# Side-chain choices in a minibinder against a CoA-binding domain-containing protein

The target is a bacterial CoA-binding domain-containing protein.

Target sequence: MNVKDSEFKALLEKYKKFSVYGLSPDATKPSHYVPAYMRDHGWDMVGLYPKTHESGGFKIYNTLAEVPAEYRKFVDVFRSSDRIDEVVDEALAAGGVEVLWLQLGITNPEAEARAEKAGIKVVSNRCLIIEHKKNF

Starting binder sequence: QNFAGMSPKQMFLRLLDIYIKNPNLDEARRLLEELRAYRARVLREKARGEASEEDLEQVLDDNDMAMAEQFVKEVEEEVRRAQ

Backbone model:
């Protein structure tokens, strides 16, 4: 990743609107309770999921390209490490992605490097709940 | 058992709640021990073709288990800093 831990506070202060790649309807999953936590603390979240679903009042889109530009800048990613190439491909194709945040346990150095070369800031293997609690 | 009537997913959400709201190291560690034991048993039974469908649905996957481990580490660090 090309972002230092010391930069996380500034990053989260700059970007208040997120798209959540893989937002699940299952409240027991990180891909639901992490976005819910961030929303409860003043961040505005929309979801990306292959099928439209009802999920705690989140607006759900099916592709990154369908996400409004202001929510597309920061993408919070809940996809397995072996699928991050697909996420990067979609981000580059949609355009306007400035940050990819790969949640805890998610890393793909080769895919991350592709995003970084394209000018995207990448955070990997970090939980937004943990980093919010540490910095705020 | 120790957390009567709680599924592994419910135990995980309880662990998250401990971390966010009211750090309790003893409870966090007990929850993690239960989660580890449940997962070890289910994985062993799966390898023998004996795991129930219910257990396979309830057991934490690799990512959820890694998060449980990290939350306990964060609780440990928080308790240490408060001293």
């Amino acid at each position: 990743m090309n972002v230092k831990d010391s930069e996380f506070k500034a990053l989260l202060e700059k970007y208040k609107k997120f798209s959540v790649y893989g937002l699940s309807p299952d409240a027991t999953k990180p891909s639901h309770y992490v976005p819910a936590y961030m929303r409860d603390h003043g961040w505005d979240m929309v979801g990306l999921y292959p099928k439209t679903h009802e999920s705690g009042g989140f607006k759900i889109y099916n592709t990154l390209a369908e996400v409004p530009a202001e929510y597309r800048k920061f993408v919070d990613v809940f996809r397995s490490s072996d699928r991050i190439d697909e996420v990067v491909d979609e981000a580059l194709a949609a355009g306007g992605v400035e940050v990819l945040w790969l949640q805890l346990g998610i890393t793909n150095p080769e895919a991350e490097a592709r995003a970084e070369k394209a000018g995207i800031k990448v955070v990997s293997n970090r939980c937004l709940i943990i980093e919010h609690k540490k910095n705020f | 058992q120790n957390f009567a009537g709680m599924s592994p997913k419910q135990m995980f959400l309880r662990l998250l709640d401990i971390y966010i709201k009211n750090p309790n190291l003893d409870e966090a560690r007990r929850l993690l021990e239960e989660l580890r034991a449940y997962r070890a048993r289910v994985l062993r039974e799966k390898a023998r073709g004996e795991a129930s469908e219910e257990d396979l649905e309830q057991v934490l996957d690799d990512n959820d288990m890694a998060m449980a481990e990290q939350f306990v580490k964060e609780v440990e660090e928080e308790v240490r800093r408060a001293q």

All structures and binding effects described here are computed predictions rather than measurements.

## Helices 1 and 4 around target Leu104 and Ile130

The binder mutation Phe71→Met is predicted to be detrimental to binding, relative to the starting design, which serves as the first parent. Phe71, on helix 4, rests against target Cys127 and Ile130. The mutant cannot be placed reliably on the target, so its contacts are unknown, but a flexible methionine may fill this space less well than a ring.

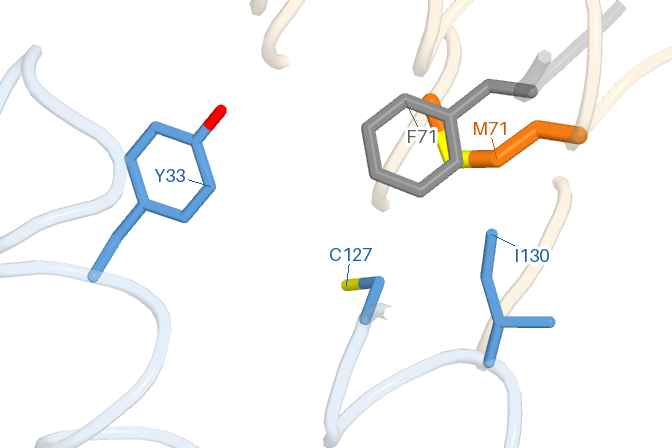
Phe71→Met, with the old side chain in gray, the new one in orange, and target Tyr33, Cys127 and Ile130 in blue. Dashes in these pictures mark polar contacts in a single prediction; some don't hold up in repeat predictions, and the text doesn't count them.

With Gln70→Tyr, the binder is expected to bind less tightly. Gln70, also on helix 4, lies against target Leu104. No dependable arrangement of the mutant complex emerges, so the idea that a rigid ring fits poorly here is only an inference.

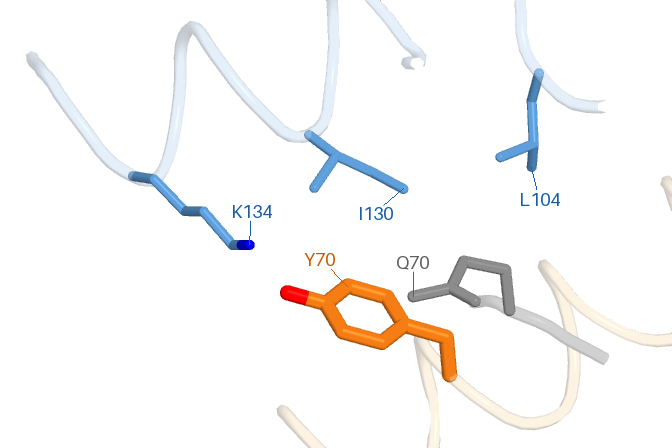
Gln70→Tyr beside target Leu104, Ile130 and Lys134.

With Tyr19→Arg, the modelled binder appears to bind far less tightly. Tyr19 projects from helix 1 onto target Ile130 and Lys133. The mutant's placement is uncertain, but arginine gives up an aromatic face suited to those side chains and could bring a positive charge near the lysine.

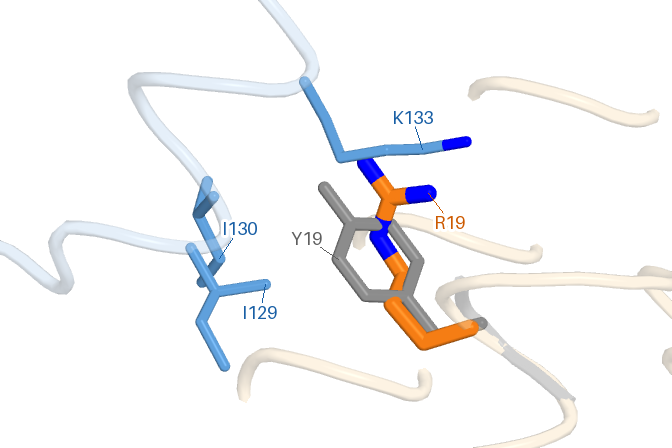
Tyr19→Arg beside target Ile129, Ile130 and Lys133.

## Helix 4 at target Lys29 and Pro30

Asp64→Glu gives a better predicted binder. Asp64 forms a salt bridge with target Lys29, whereas the glutamate, longer by a methylene, lies against target Pro30. Binder Phe71 also loses contact with target Cys127. The new packing may be worth more than the ion pair, since exposed salt bridges often contribute little. This mutant becomes the parent.

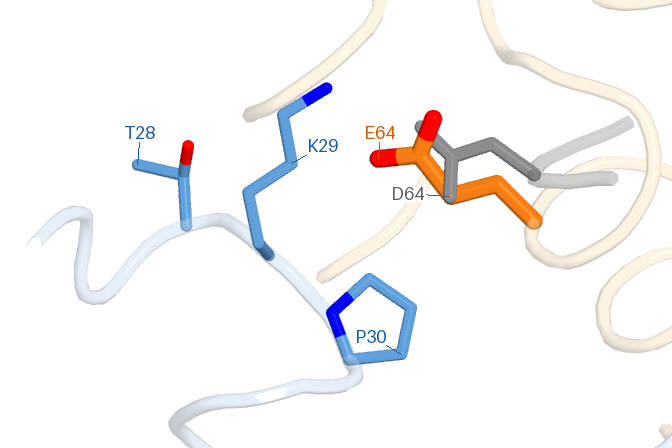
Asp64→Glu near target Thr28, Lys29 and Pro30.

## The target's Ile130 helix and Leu104 loop

There is reason to expect that Tyr19→Trp makes binding much weaker. Tryptophan touches target Ile129, Ile130 and Lys133, just as tyrosine does in this parent, but neighboring binder Ile20 loses contact with target Ile129. The larger ring may disturb local packing, although the contacts hardly explain so large an effect.

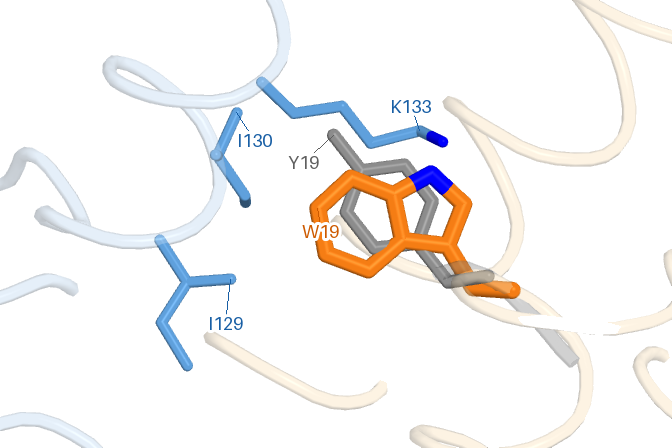
Tyr19→Trp with target Ile129, Ile130 and Lys133.

Per the model, Asn63→Gln probably enhances recognition of the target. Both amides reach from helix 4 to hydrogen-bond with the backbone of target Leu104, so the contacts do not account for the gain. The longer side chain might make the same bond with less strain. Gln63 joins Glu64 in the parent.

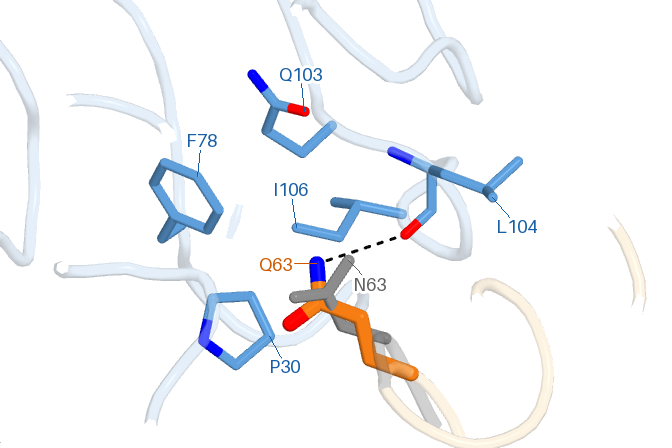
Asn63→Gln among target Pro30, Phe78, Gln103, Leu104 and Ile106.

Relative to the new parent, Tyr19→Glu is predicted to be highly detrimental to binding. The packing against target Ile130 and Lys133 disappears, replaced by a backbone hydrogen bond to Lys133. Although glutamate and lysine carry opposite charges, no salt bridge appears. Taken with the arginine and tryptophan mutants, this suggests that the site depends on the size and shape of tyrosine.

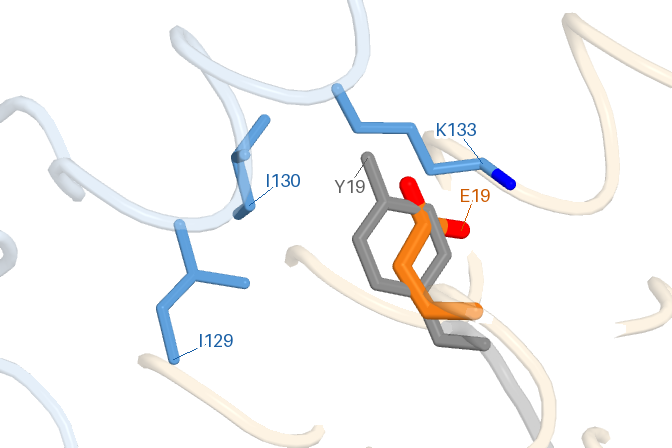
Tyr19→Glu next to target Ile129, Ile130 and Lys133.

With Phe71→Tyr, the binder is expected to bind about as tightly as the parent. The ring stays on target Ile130 and also reaches Cys127, while binder Tyr19 gains a backbone hydrogen bond to target Lys133. These additions bring no clear benefit, but the contrast with methionine suggests that an aromatic ring is what matters here. The parent keeps Phe71.

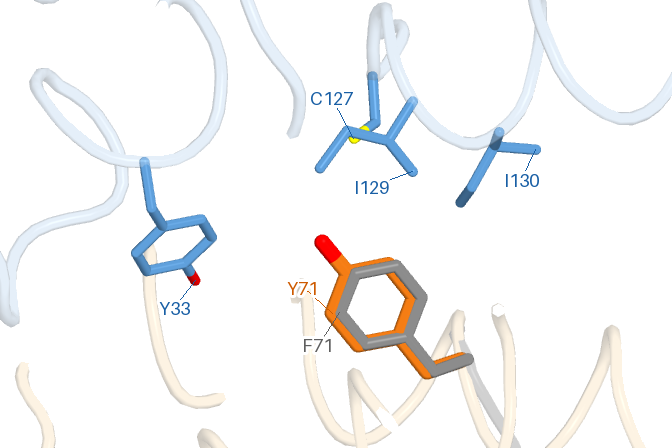
Phe71→Tyr with target Tyr33, Cys127, Ile129 and Ile130.

## Helix 1 along target Tyr33

With Leu16→Phe, the binder appears in the prediction to bind less tightly. Leu16 spans target Tyr33 and Ile129, whereas phenylalanine touches only Ile129. A helical turn away, binder Ile20 loses its packing against target Tyr37 and Ile129. The bulkier ring may keep this stretch of helix from seating properly.

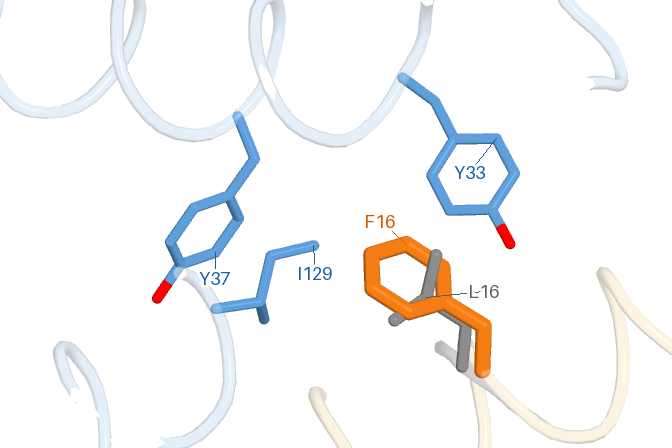
Leu16→Phe near target Tyr33, Tyr37 and Ile129.

Phe12→Leu yields a binder computed to be better. Phe12 rests on target Tyr33, while leucine only grazes it, so the contacts offer no direct explanation. One possibility is that a smaller side chain lets the rest of helix 1 settle more comfortably. Leu12 is carried forward with Gln63 and Glu64.

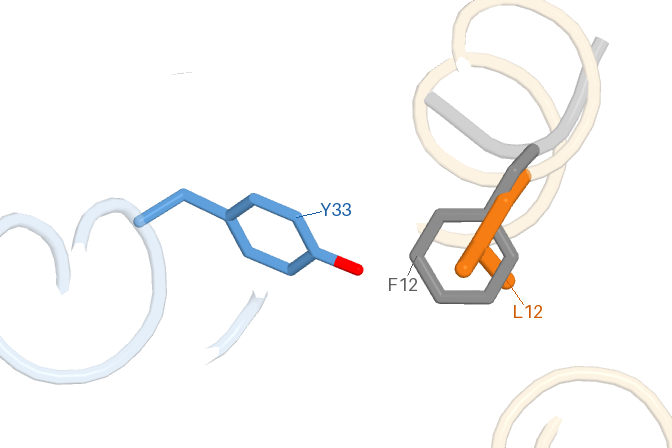
Phe12→Leu beside target Tyr33.

## Both helices between target Leu104 and Tyr33

There is reason to expect that Gln70→Phe weakens binding. In this parent Gln70 contacts target Leu104 and Ile130, and phenylalanine does the same, leaving the cause unclear. Since tyrosine also fares poorly, the position may suit a flexible, polar side chain better than a ring, despite its hydrophobic neighbors.

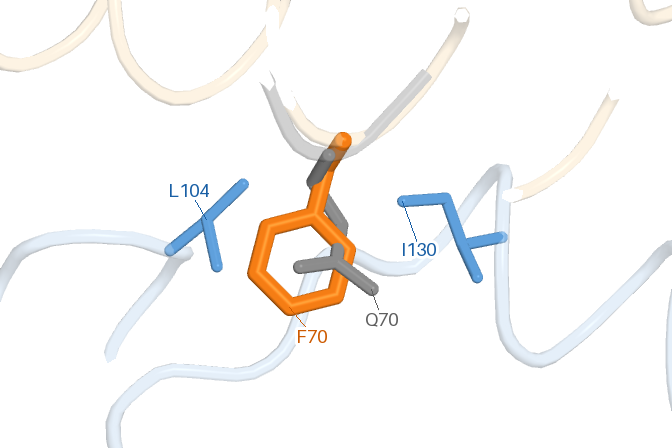
Gln70→Phe with target Leu104 and Ile130.

Per the model, Leu16→Pro probably impairs recognition of the target. Proline scarcely reaches target Tyr33 and Ile129, which leucine covers. On helix 4, Gln63 trades its hydrogen bond to target Leu104 for contact with target Ile106, Phe71 picks up target Ile129, and Glu78 loses its salt bridge to target Lys133. Proline lacks the backbone NH used in helical hydrogen bonding, so distortion of helix 1 may compound the lost packing.

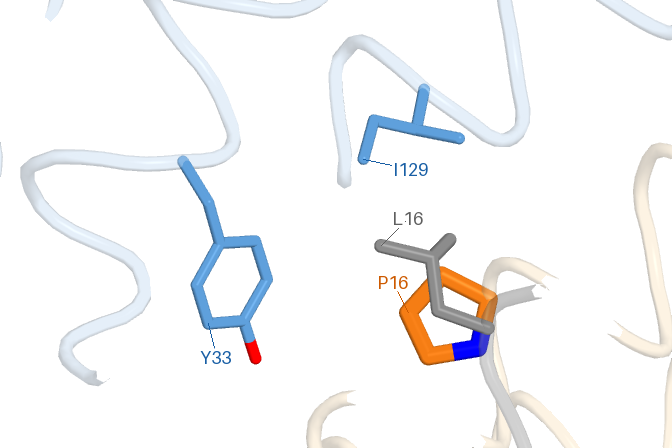
Leu16→Pro next to target Tyr33 and Ile129.

Leu12→Ile is predicted to be roughly neutral for binding, relative to the parent. Like leucine, isoleucine makes only glancing contact with target Tyr33. With so little of the side chain engaged, the position of its branch seems unimportant. Leu12 stays.

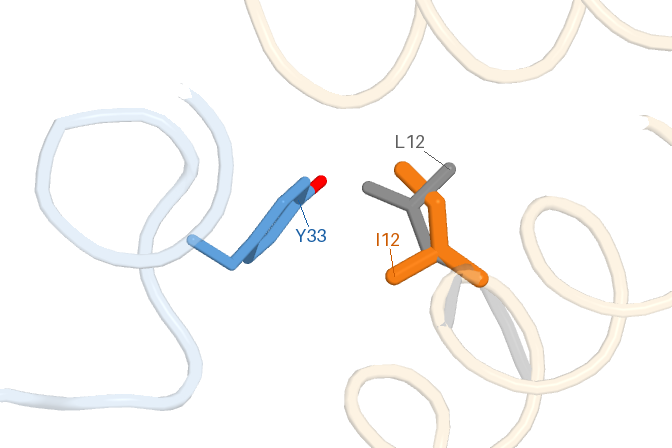
Leu12→Ile near target Tyr33.

With Met67→Leu, the binder is expected to bind about as tightly as before. Met67, on helix 4, sits against target Pro30, Tyr33 and Leu104. Leucine keeps these partners and adds Cys127, while binder Gln63 exchanges its hydrogen bond to target Leu104 for packing against target Ile106. The changes may offset each other, or either hydrophobic residue may simply suffice. Met67 is retained.

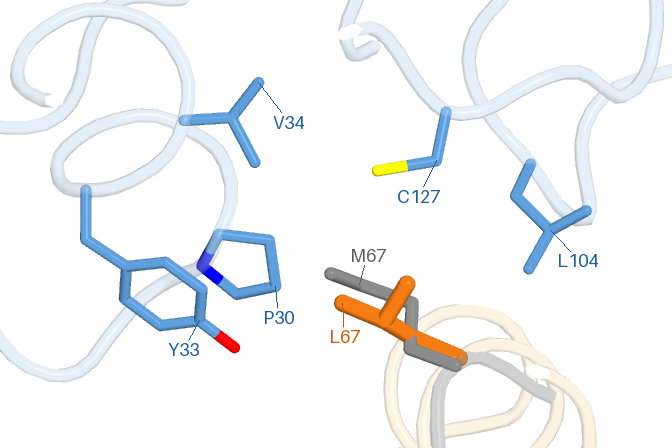
Met67→Leu among target Pro30, Tyr33, Val34, Leu104 and Cys127.

## Helix 1 at target Tyr37 and Ile129

With Ile20→Met, the modelled binder appears to hold the target about equally well. Methionine preserves the contacts of isoleucine with target Tyr37 and Ile129 and extends to Lys133. The cost of ordering a more flexible chain may cancel the extra contact. The parent is unchanged.

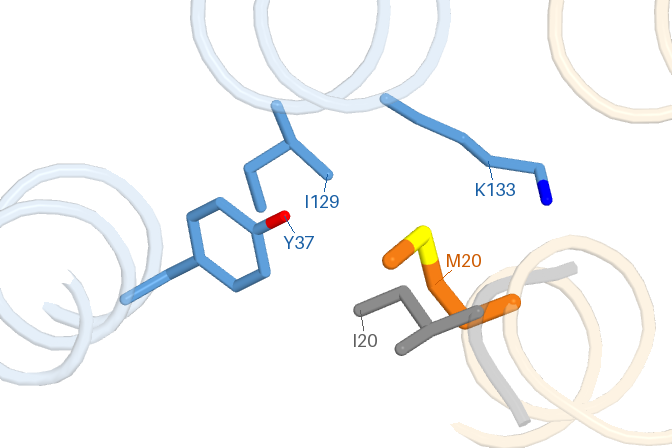
Ile20→Met with target Tyr37, Ile129 and Lys133.

Ile20→Thr brings essentially no change in predicted binding. The smaller, more polar threonine only brushes target Tyr37, Ile129 and Lys133. That so little follows suggests that the packing of Ile20 contributes modestly, and that its disruption alone is unlikely to explain the Trp19 and Phe16 mutants. Ile20 remains.

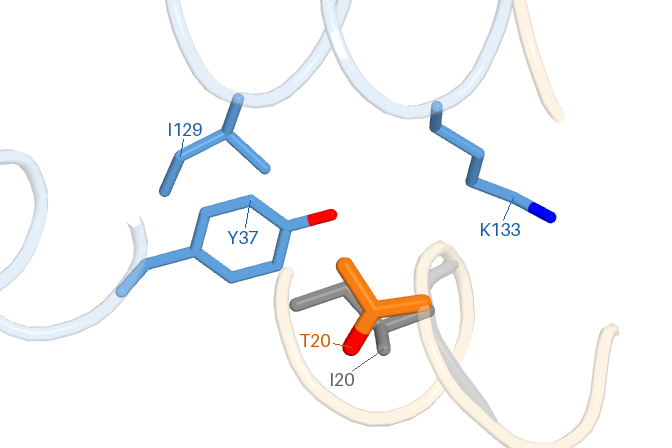
Ile20→Thr beside target Tyr37, Ile129 and Lys133.

## The interface as a whole

The best design of the series carries Phe12→Leu/Asn63→Gln/Asp64→Glu and is predicted to bind far better than the starting design.

Final binder sequence: QNFAGMSPKQMLLRLLDIYIKNPNLDEARRLLEELRAYRARVLREKARGEASEEDLEQVLDDQEMAMAEQFVKEVEEEVRRAQ

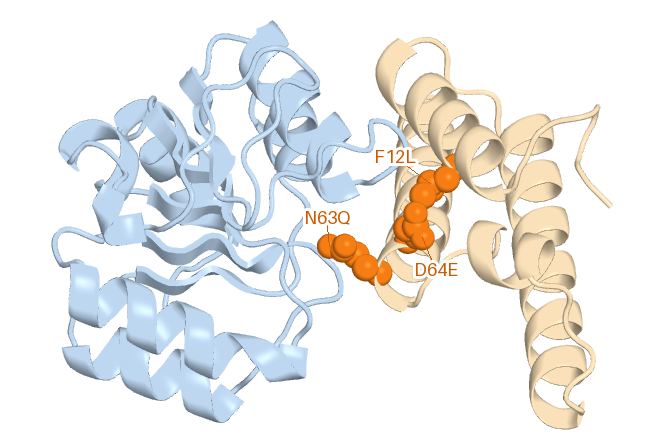
The final complex, with the target in pale blue, the binder in pale orange, and the side chains that differ from the start as orange spheres.

On binder helix 1, the predictions favor tyrosine at position 19, against target Ile130 and Lys133, and leucine at 16, spanning target Tyr33 and Ile129. Position 12 does better with leucine or isoleucine than with phenylalanine, while position 20 accepts isoleucine, methionine or threonine.

On helix 4, they favor glutamine at 63 to reach the backbone of target Leu104, glutamate at 64 against target Pro30, and methionine or leucine at 67. Glutamine suits position 70, and phenylalanine or tyrosine suits 71, over target Ile130. Binder Glu74 and Glu78 form salt bridges with target Lys134 and Lys133, respectively, although neither is varied here.

The predictions argue most strongly against arginine, glutamate or tryptophan at binder position 19. They also disfavor phenylalanine or proline at 16, phenylalanine or tyrosine at 70, and methionine at 71. Overall, they favor side chains matched in size and shape to each site, with no reliable reward for added bulk or extra contacts.